The target is small nuclear ribonucleoprotein E from saccharomyceta.

Target sequence: MTGRGGGGGGGRRVLLPPINMIFKLLQTNSTVSIWLYEQIAIRIEGKIRGFDEFMNLVIDDAIEVGQVTKTNETETRRPLGRILLKGDNVSLIQSLSG

Starting nanobody, numbered sequentially along the chain: QVQLQESGGGLVQAGGSLRLSCAASGRTSGLQLMGWFRQAPGKEREFVAAISLSVGTSYDADSVKGRFAISRDNAKNTVYLQMNSLKPEDTAVYYCAAGRFYTPDFSVRSADYWGQGTQVTVSS

All structures and changes in binding described here come from computation, not from measurement.

Q: Round 1 gives the nanobody phenylalanine in place of Ser54 in CDR2 and isoleucine in place of Phe101 in CDR3. How does it fare?

A: Predicted binding is much weaker, with no reliable binding arrangement. In the starting design, Phe101 rests against target Gly50, Phe51, Asp52 and Val58, while Ser54 only grazes target Ile19 and Asn20. Branched isoleucine may fit the strand surface poorly, but either mutation could be responsible.

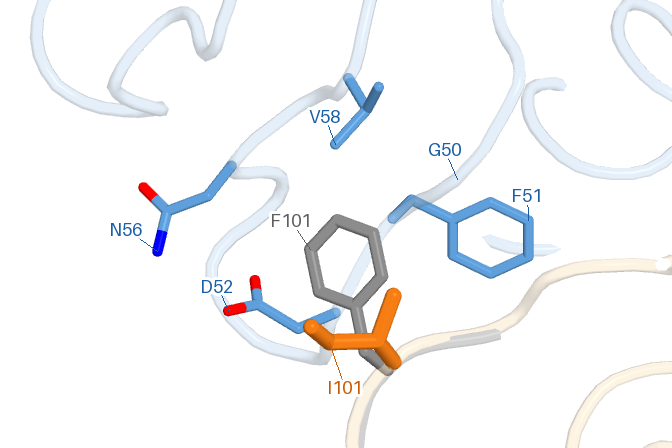
Isoleucine (orange) in place of Phe101 (gray), overlaid on the earlier pose, with target Gly50, Phe51, Asp52 and Val58 in blue. Only one of the repeated predictions is pictured each time, with dashes for its possible hydrogen bonds; a bond that most other predictions lack is treated as absent in the text.

Q: What follows from asparagine in place of Leu31 in CDR1 and glycine in place of Ser54?

A: Binding is predicted to be far weaker, and no trustworthy pose emerges. Leu31 only brushes target Glu53, and Ser54 is similarly peripheral, so the contacts do not explain the loss.

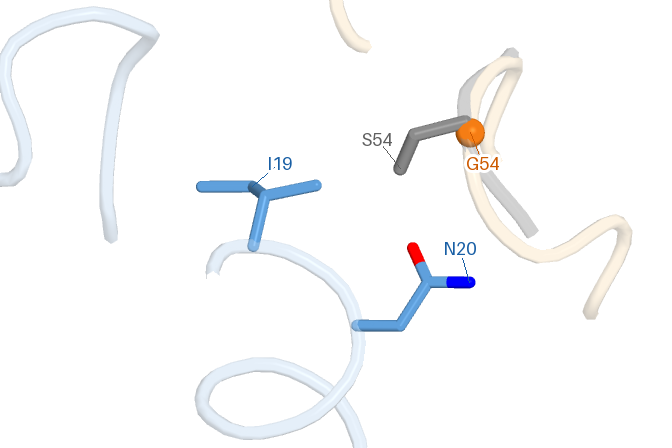
Glycine in place of Ser54, overlaid on the earlier pose near target Ile19 and Asn20.

Q: And isoleucine in place of Leu31, with arginine in place of Ser54?

A: Predicted binding weakens, and the placement of the nanobody is again uncertain. The original residues hardly reach the target, so any role they have may lie in shaping their loops.

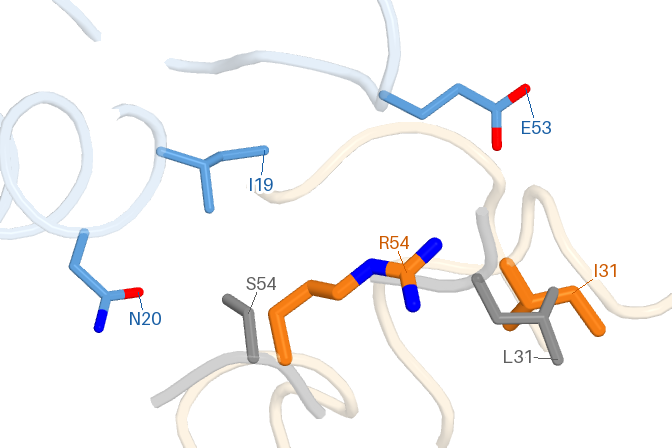
Arginine in place of Ser54 and isoleucine in place of Leu31, with target Ile19, Asn20 and Glu53.

Q: Round 4 tries leucine in place of Ser54 and methionine in place of Val55, both in CDR2. What happens?

A: Predicted binding is essentially unchanged, so the starting sequence remains the working design. Leu54 skims the same target residues as serine. Met55 keeps valine's contact with Phe23 on the target helix and also reaches Asn20, while nanobody Phe101 picks up target Asn56. The extra contact brings no evident benefit.

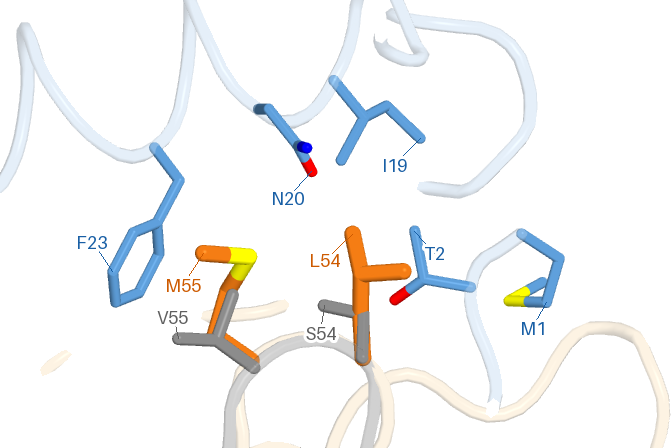
Methionine in place of Val55 and leucine in place of Ser54 near target Ile19, Asn20 and Phe23, with the old binder overlaid on the new pose.

Q: What about glutamine in place of Ser54 and methionine in place of Tyr102 in CDR3?

A: The prediction is much weaker binding, without a dependable pose. Tyr102 lies against target Phe23, Leu26 and Phe51, and its backbone hydrogen-bonds to that of Phe51. Flexible methionine may be a poor substitute for a ring in this hydrophobic patch, though Gln54 could contribute.

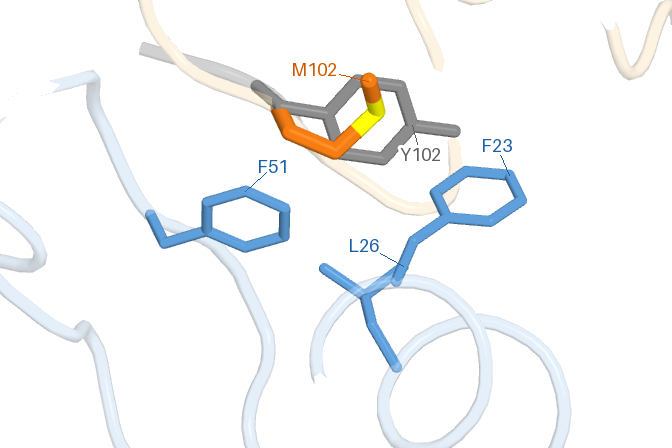
Methionine in place of Tyr102, with target Phe23, Leu26 and Phe51.

Q: Round 6 combines leucine in place of Val55 with methionine in place of Phe101. What is the result?

A: Predicted binding is stronger, and both mutations enter the working design. Leu55 touches target Asn20 as well as Phe23. Met101 covers the same target residues as phenylalanine: Gly50, Phe51, Asp52 and Val58. Its unbranched chain may settle more closely onto these strands, but the round cannot separate the two effects.

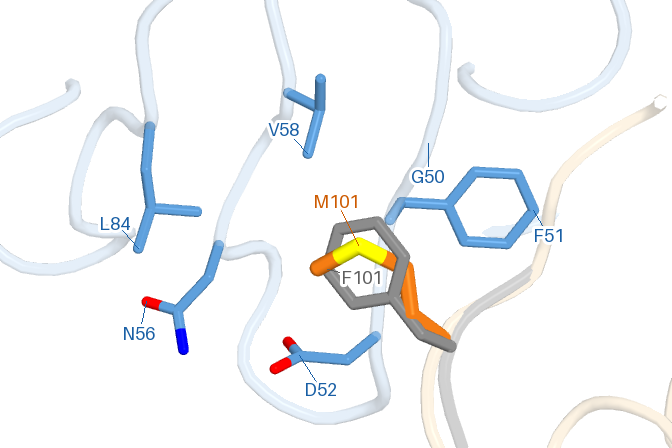
Methionine in place of Phe101, with target Gly50, Phe51, Asp52 and Val58.

Q: Within CDR3, what do alanine in place of Gly99 and asparagine in place of Pro104 do?

A: They strengthen predicted binding, and both are carried forward. Asn104 retains proline's contact with target Leu26 and adds a hydrogen bond to Gln27, which proline's side chain cannot make. Position 99 has no lasting contact before or after, although alanine might help by steadying the loop.

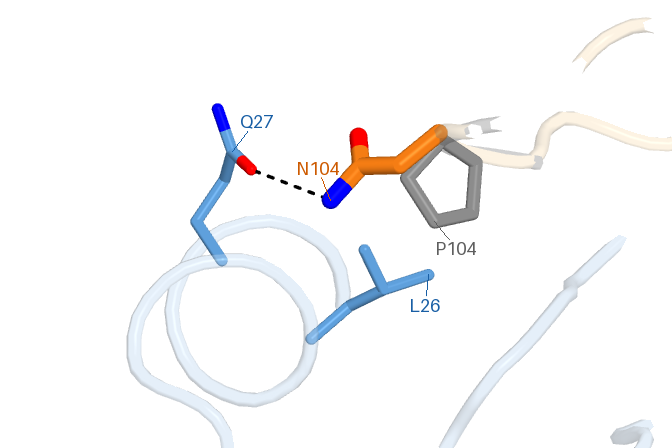
Asparagine in place of Pro104 beside target Leu26 and Gln27, with the old binder overlaid on the new pose.

Q: How does the design respond to leucine in place of Thr57 in CDR2 and leucine in place of Asn104?

A: Predicted binding becomes much weaker, and the complex has no convincing arrangement. Thr57 sits against target Phe23 in the working design, and Asn104 bonds to target Gln27. Leucine cannot supply that side-chain hydrogen bond, a plausible cost alongside any effect at 57.

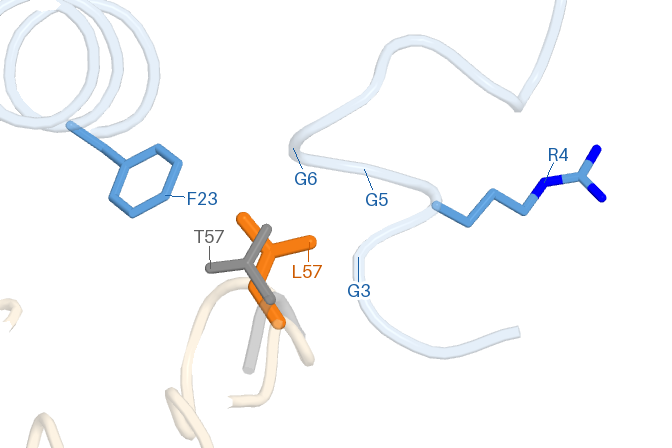
Leucine in place of Thr57, with target Gly3 to Gly6 and Phe23.

Q: Round 9 puts asparagine in place of Leu55 and phenylalanine in place of Thr57. Which way does it go?

A: Binding is predicted to be stronger, making this the working design. Asn55 keeps target Phe23 but gives up Asn20. Phe57 extends beyond threonine's contact with Phe23 to target Gly3, Arg4, Gly5 and Gln27, so its broad ring appears to bridge the N-terminal segment and the helix. The pose shifts: nanobody Tyr102 gains a hydrogen bond to Gln27, and nanobody Gly30 loses its backbone bond to target Glu53. The ring is a likely contributor, though it is not tested alone.

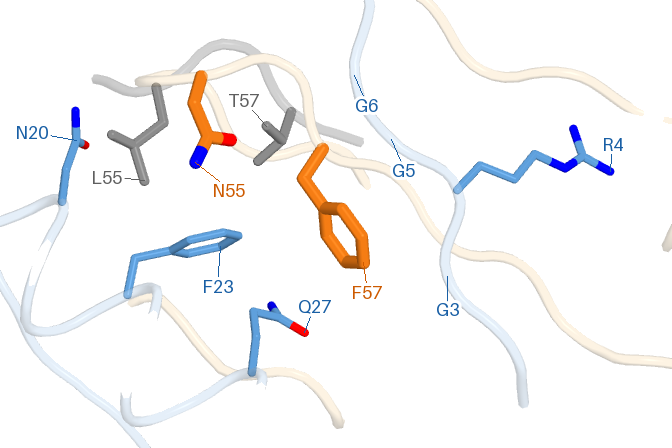
Phenylalanine in place of Thr57 and asparagine in place of Leu55, with target Gly3 to Gly6, Asn20, Phe23 and Gln27.

Q: What comes of arginine in place of Phe57 and tryptophan in place of Tyr59, both in CDR2?

A: Weaker binding is predicted. Arg57 retains only target Phe23, and Trp59 loses tyrosine's faint contact with target Gly3 and Arg4. The nanobody repositions and recovers its Gly30 bond to target Glu53, which apparently does not make up for the lost contacts.

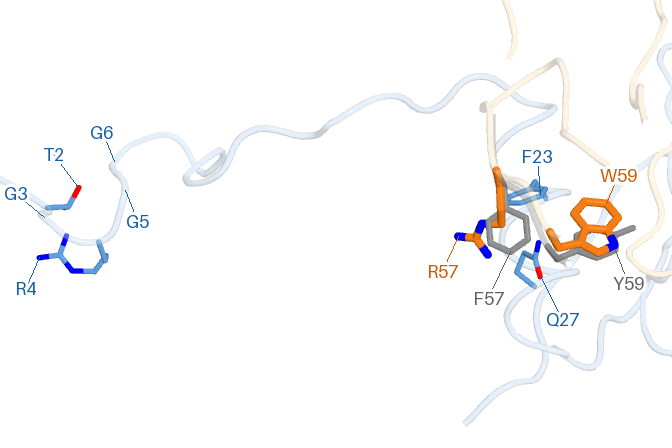
Arginine in place of Phe57 and tryptophan in place of Tyr59, with target Gly3, Arg4, Gly5, Phe23 and Gln27.

Q: Round 11 tests leucine in place of Ser58 in CDR2 and glutamate in place of Met101. What is the effect?

A: Predicted binding is far weaker, with no credible pose. In the working design, Ser58 pairs backbone to backbone with target Arg4, and Met101 lies on target Gly50, Phe51 and Val58. Leucine could in principle keep the backbone bond, whereas glutamate would bring negative charge onto a largely nonpolar patch near target Asp52. That makes it the likelier cause.

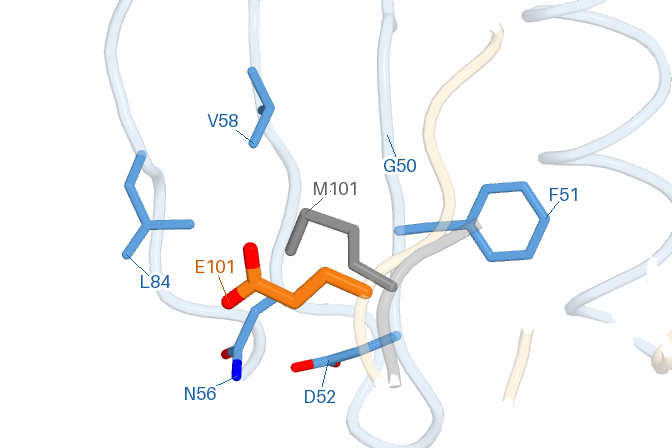
Glutamate in place of Met101, overlaid on the earlier pose near target Gly50, Phe51, Asp52 and Val58.

Q: Suppose the nanobody has serine in place of Phe57 and isoleucine in place of Met101. What then?

A: The model predicts much weaker binding. Small Ser57 reaches only target Phe23, and Ile101 loses target Val58. As the pose moves, nanobody Tyr102 and Asn104 both lose their bonds to target Gln27. Nanobody Gly30 and Gln32 regain contact with target Glu53 and Asp52 respectively, seemingly a poor exchange.

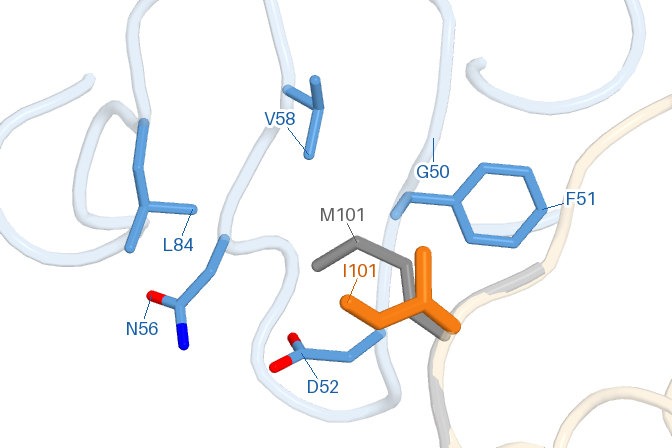
Isoleucine in place of Met101, with target Gly50, Phe51, Asp52 and Val58.

Q: How do leucine in place of Phe57 and proline in place of Arg100 in CDR3 compare with the working design?

A: They leave predicted binding much weaker. In an altered pose, Leu57 merely grazes target Phe23 and Gln27 and misses the N-terminal segment, suggesting that hydrophobicity alone cannot replace the ring. Pro100 skims target Phe51, Asp52 and Glu53 just as arginine does, but could also strain the loop.

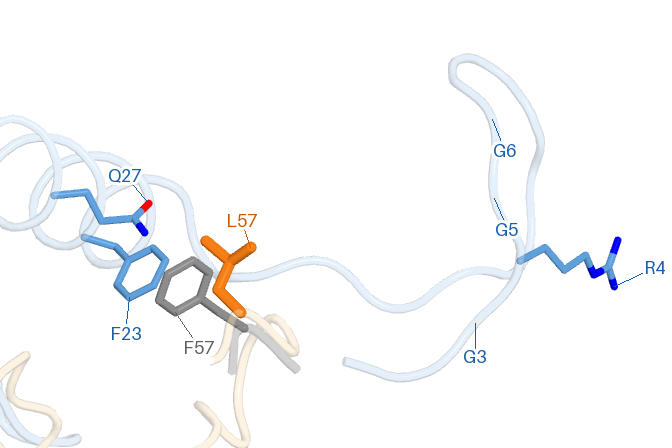
Leucine in place of Phe57, with target Gly3 to Gly6, Phe23 and Gln27.

Q: Round 14 brings tryptophan in place of Tyr102 and threonine in place of Asp105, both in CDR3. What changes?

A: Predicted binding is much weaker, and no pose can be trusted. Tryptophan may be too bulky for tyrosine's site among target Phe23, Leu26 and Phe51, and it lacks the hydroxyl that could reach Gln27. Asp105 only brushes target Arg82, but removing its charge may also cost some attraction.

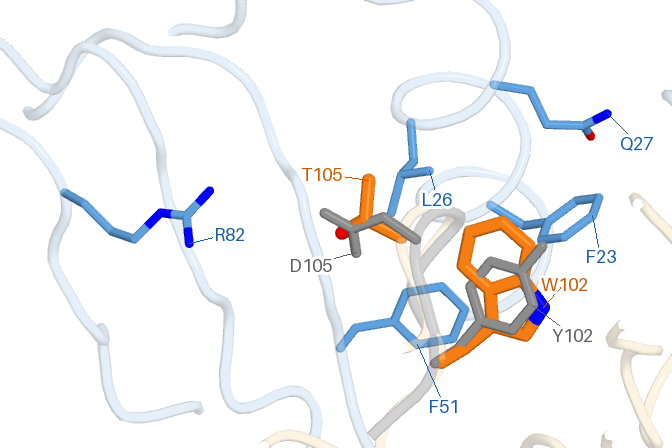
Tryptophan in place of Tyr102 and threonine in place of Asp105, with target Phe23, Leu26, Gln27, Phe51 and Arg82.

Q: What happens with isoleucine in place of Met101 and phenylalanine in place of Tyr102?

A: Far weaker binding is expected. Phe102 preserves tyrosine's hydrophobic contacts and backbone bond to target Phe51 but loses the bond to target Gln27, consistent with a role for the hydroxyl. Ile101 again misses target Val58, so either loss may matter. Nanobody Gly30 renews its bond to target Glu53.

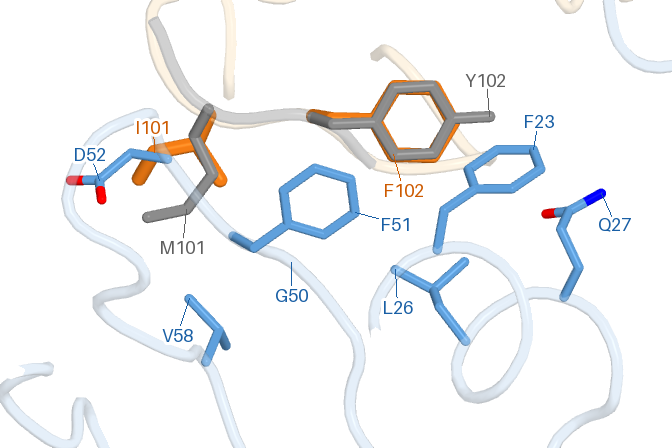
Phenylalanine in place of Tyr102 and isoleucine in place of Met101, with target Phe23, Leu26, Gln27, Phe51 and Val58.

Q: Round 16 pairs arginine in place of Tyr59 with tyrosine in place of Asn104. How does it do?

A: Predicted binding ends up much weaker. Arg59 has no stable target contact, while Tyr104 hardly meets target Leu26 and makes no bond to Gln27, perhaps because it is too large. The pose shifts, and nanobody Tyr102 also lets go of Gln27 as the Gly30 bond to target Glu53 returns.

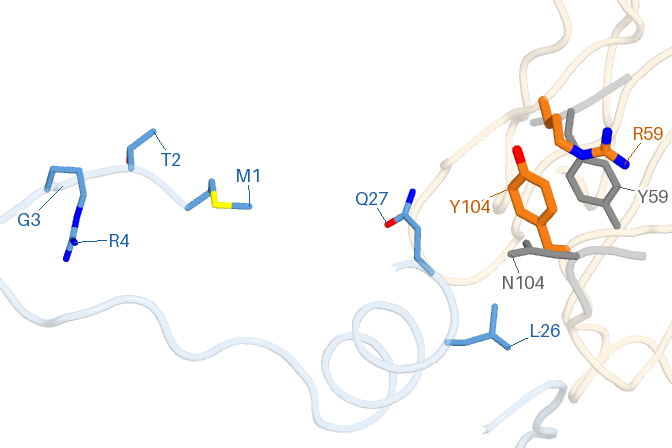
Tyrosine in place of Asn104 and arginine in place of Tyr59, with target Gly3, Arg4, Leu26 and Gln27.

Q: What about lysine in place of Gln32 in CDR1 and threonine in place of Asn104?

A: Binding is predicted to be far weaker, and the geometry is unresolved. Gln32 only skirts target Phe51, Asp52 and Glu53, and a positive charge near those acids brings no apparent rescue. Threonine is polar but shorter than asparagine, so it may fail to reach target Gln27.

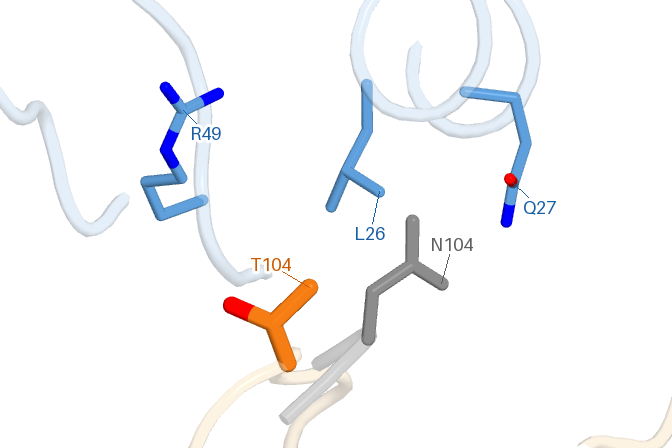
Threonine in place of Asn104, overlaid on the earlier pose near target Leu26, Gln27 and Arg49.

Q: Round 18 uses leucine in place of Asn55 and isoleucine in place of Asp105. What is the outcome?

A: Predicted binding is much weaker. Leu55 adds target Asn20 to its Phe23 contact, and Ile105 loses aspartate's slight contact with target Arg82. Nanobody Phe57 and Tyr102 both disengage from target Gln27, while Gly30 bonds to target Glu53 again. Leu55 belongs to an improved design in round 6, so its value may depend on its neighbours, or the loss may come from position 105.

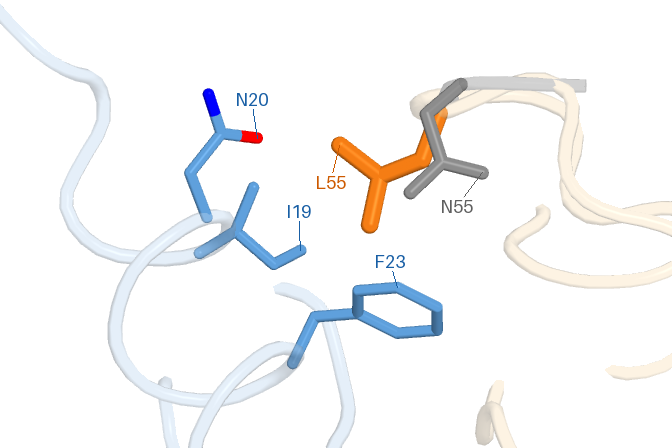
Leucine in place of Asn55, with target Ile19, Asn20 and Phe23.

The best design overall is that of round 9, which differs from the start by Asn55, Phe57, Ala99, Met101 and Asn104. Its predicted binding is far stronger than the starting nanobody's, with moderate confidence in the modelled interface.

Final sequence: QVQLQESGGGLVQAGGSLRLSCAASGRTSGLQLMGWFRQAPGKEREFVAAISLSNGFSYDADSVKGRFAISRDNAKNTVYLQMNSLKPEDTAVYYCAAARMYTNDFSVRSADYWGQGTQVTVSS

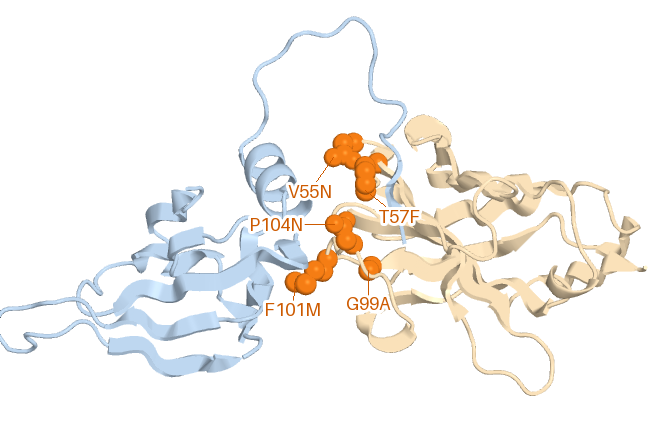
The final complex, with the target pale blue, the binder pale orange and side chains that differ from the start as orange spheres.

The predictions favor a binder that joins the target's helix at Phe23, Leu26 and Gln27 to the Phe51 strand and the N-terminal segment. In CDR3, that means flexible, nonpolar methionine at 101 over target Gly50, Phe51 and Val58, and tyrosine at 102, combining a ring for the hydrophobic patch, a backbone bond to Phe51 and a hydrogen bond to Gln27. At 104, a compact amide suits target Leu26 and Gln27.

In CDR2, the favored design has phenylalanine at 57 spanning target Gly3 to Gly5 and the helix, with Asn55 against target Phe23. The nanobody holds target Arg4 through the backbone of Ser58 and a salt bridge from framework Asp60.

Because the mutations come in pairs, individual preferences remain inferences. The predictions argue against isoleucine or glutamate at 101, against replacing Phe57 with a nonaromatic residue, and against replacing Tyr102, Asn104 or Asp105 with the alternatives tried. Extra contact with target Asn20 or Glu53 appears to be poor compensation for losing the bonds to Gln27.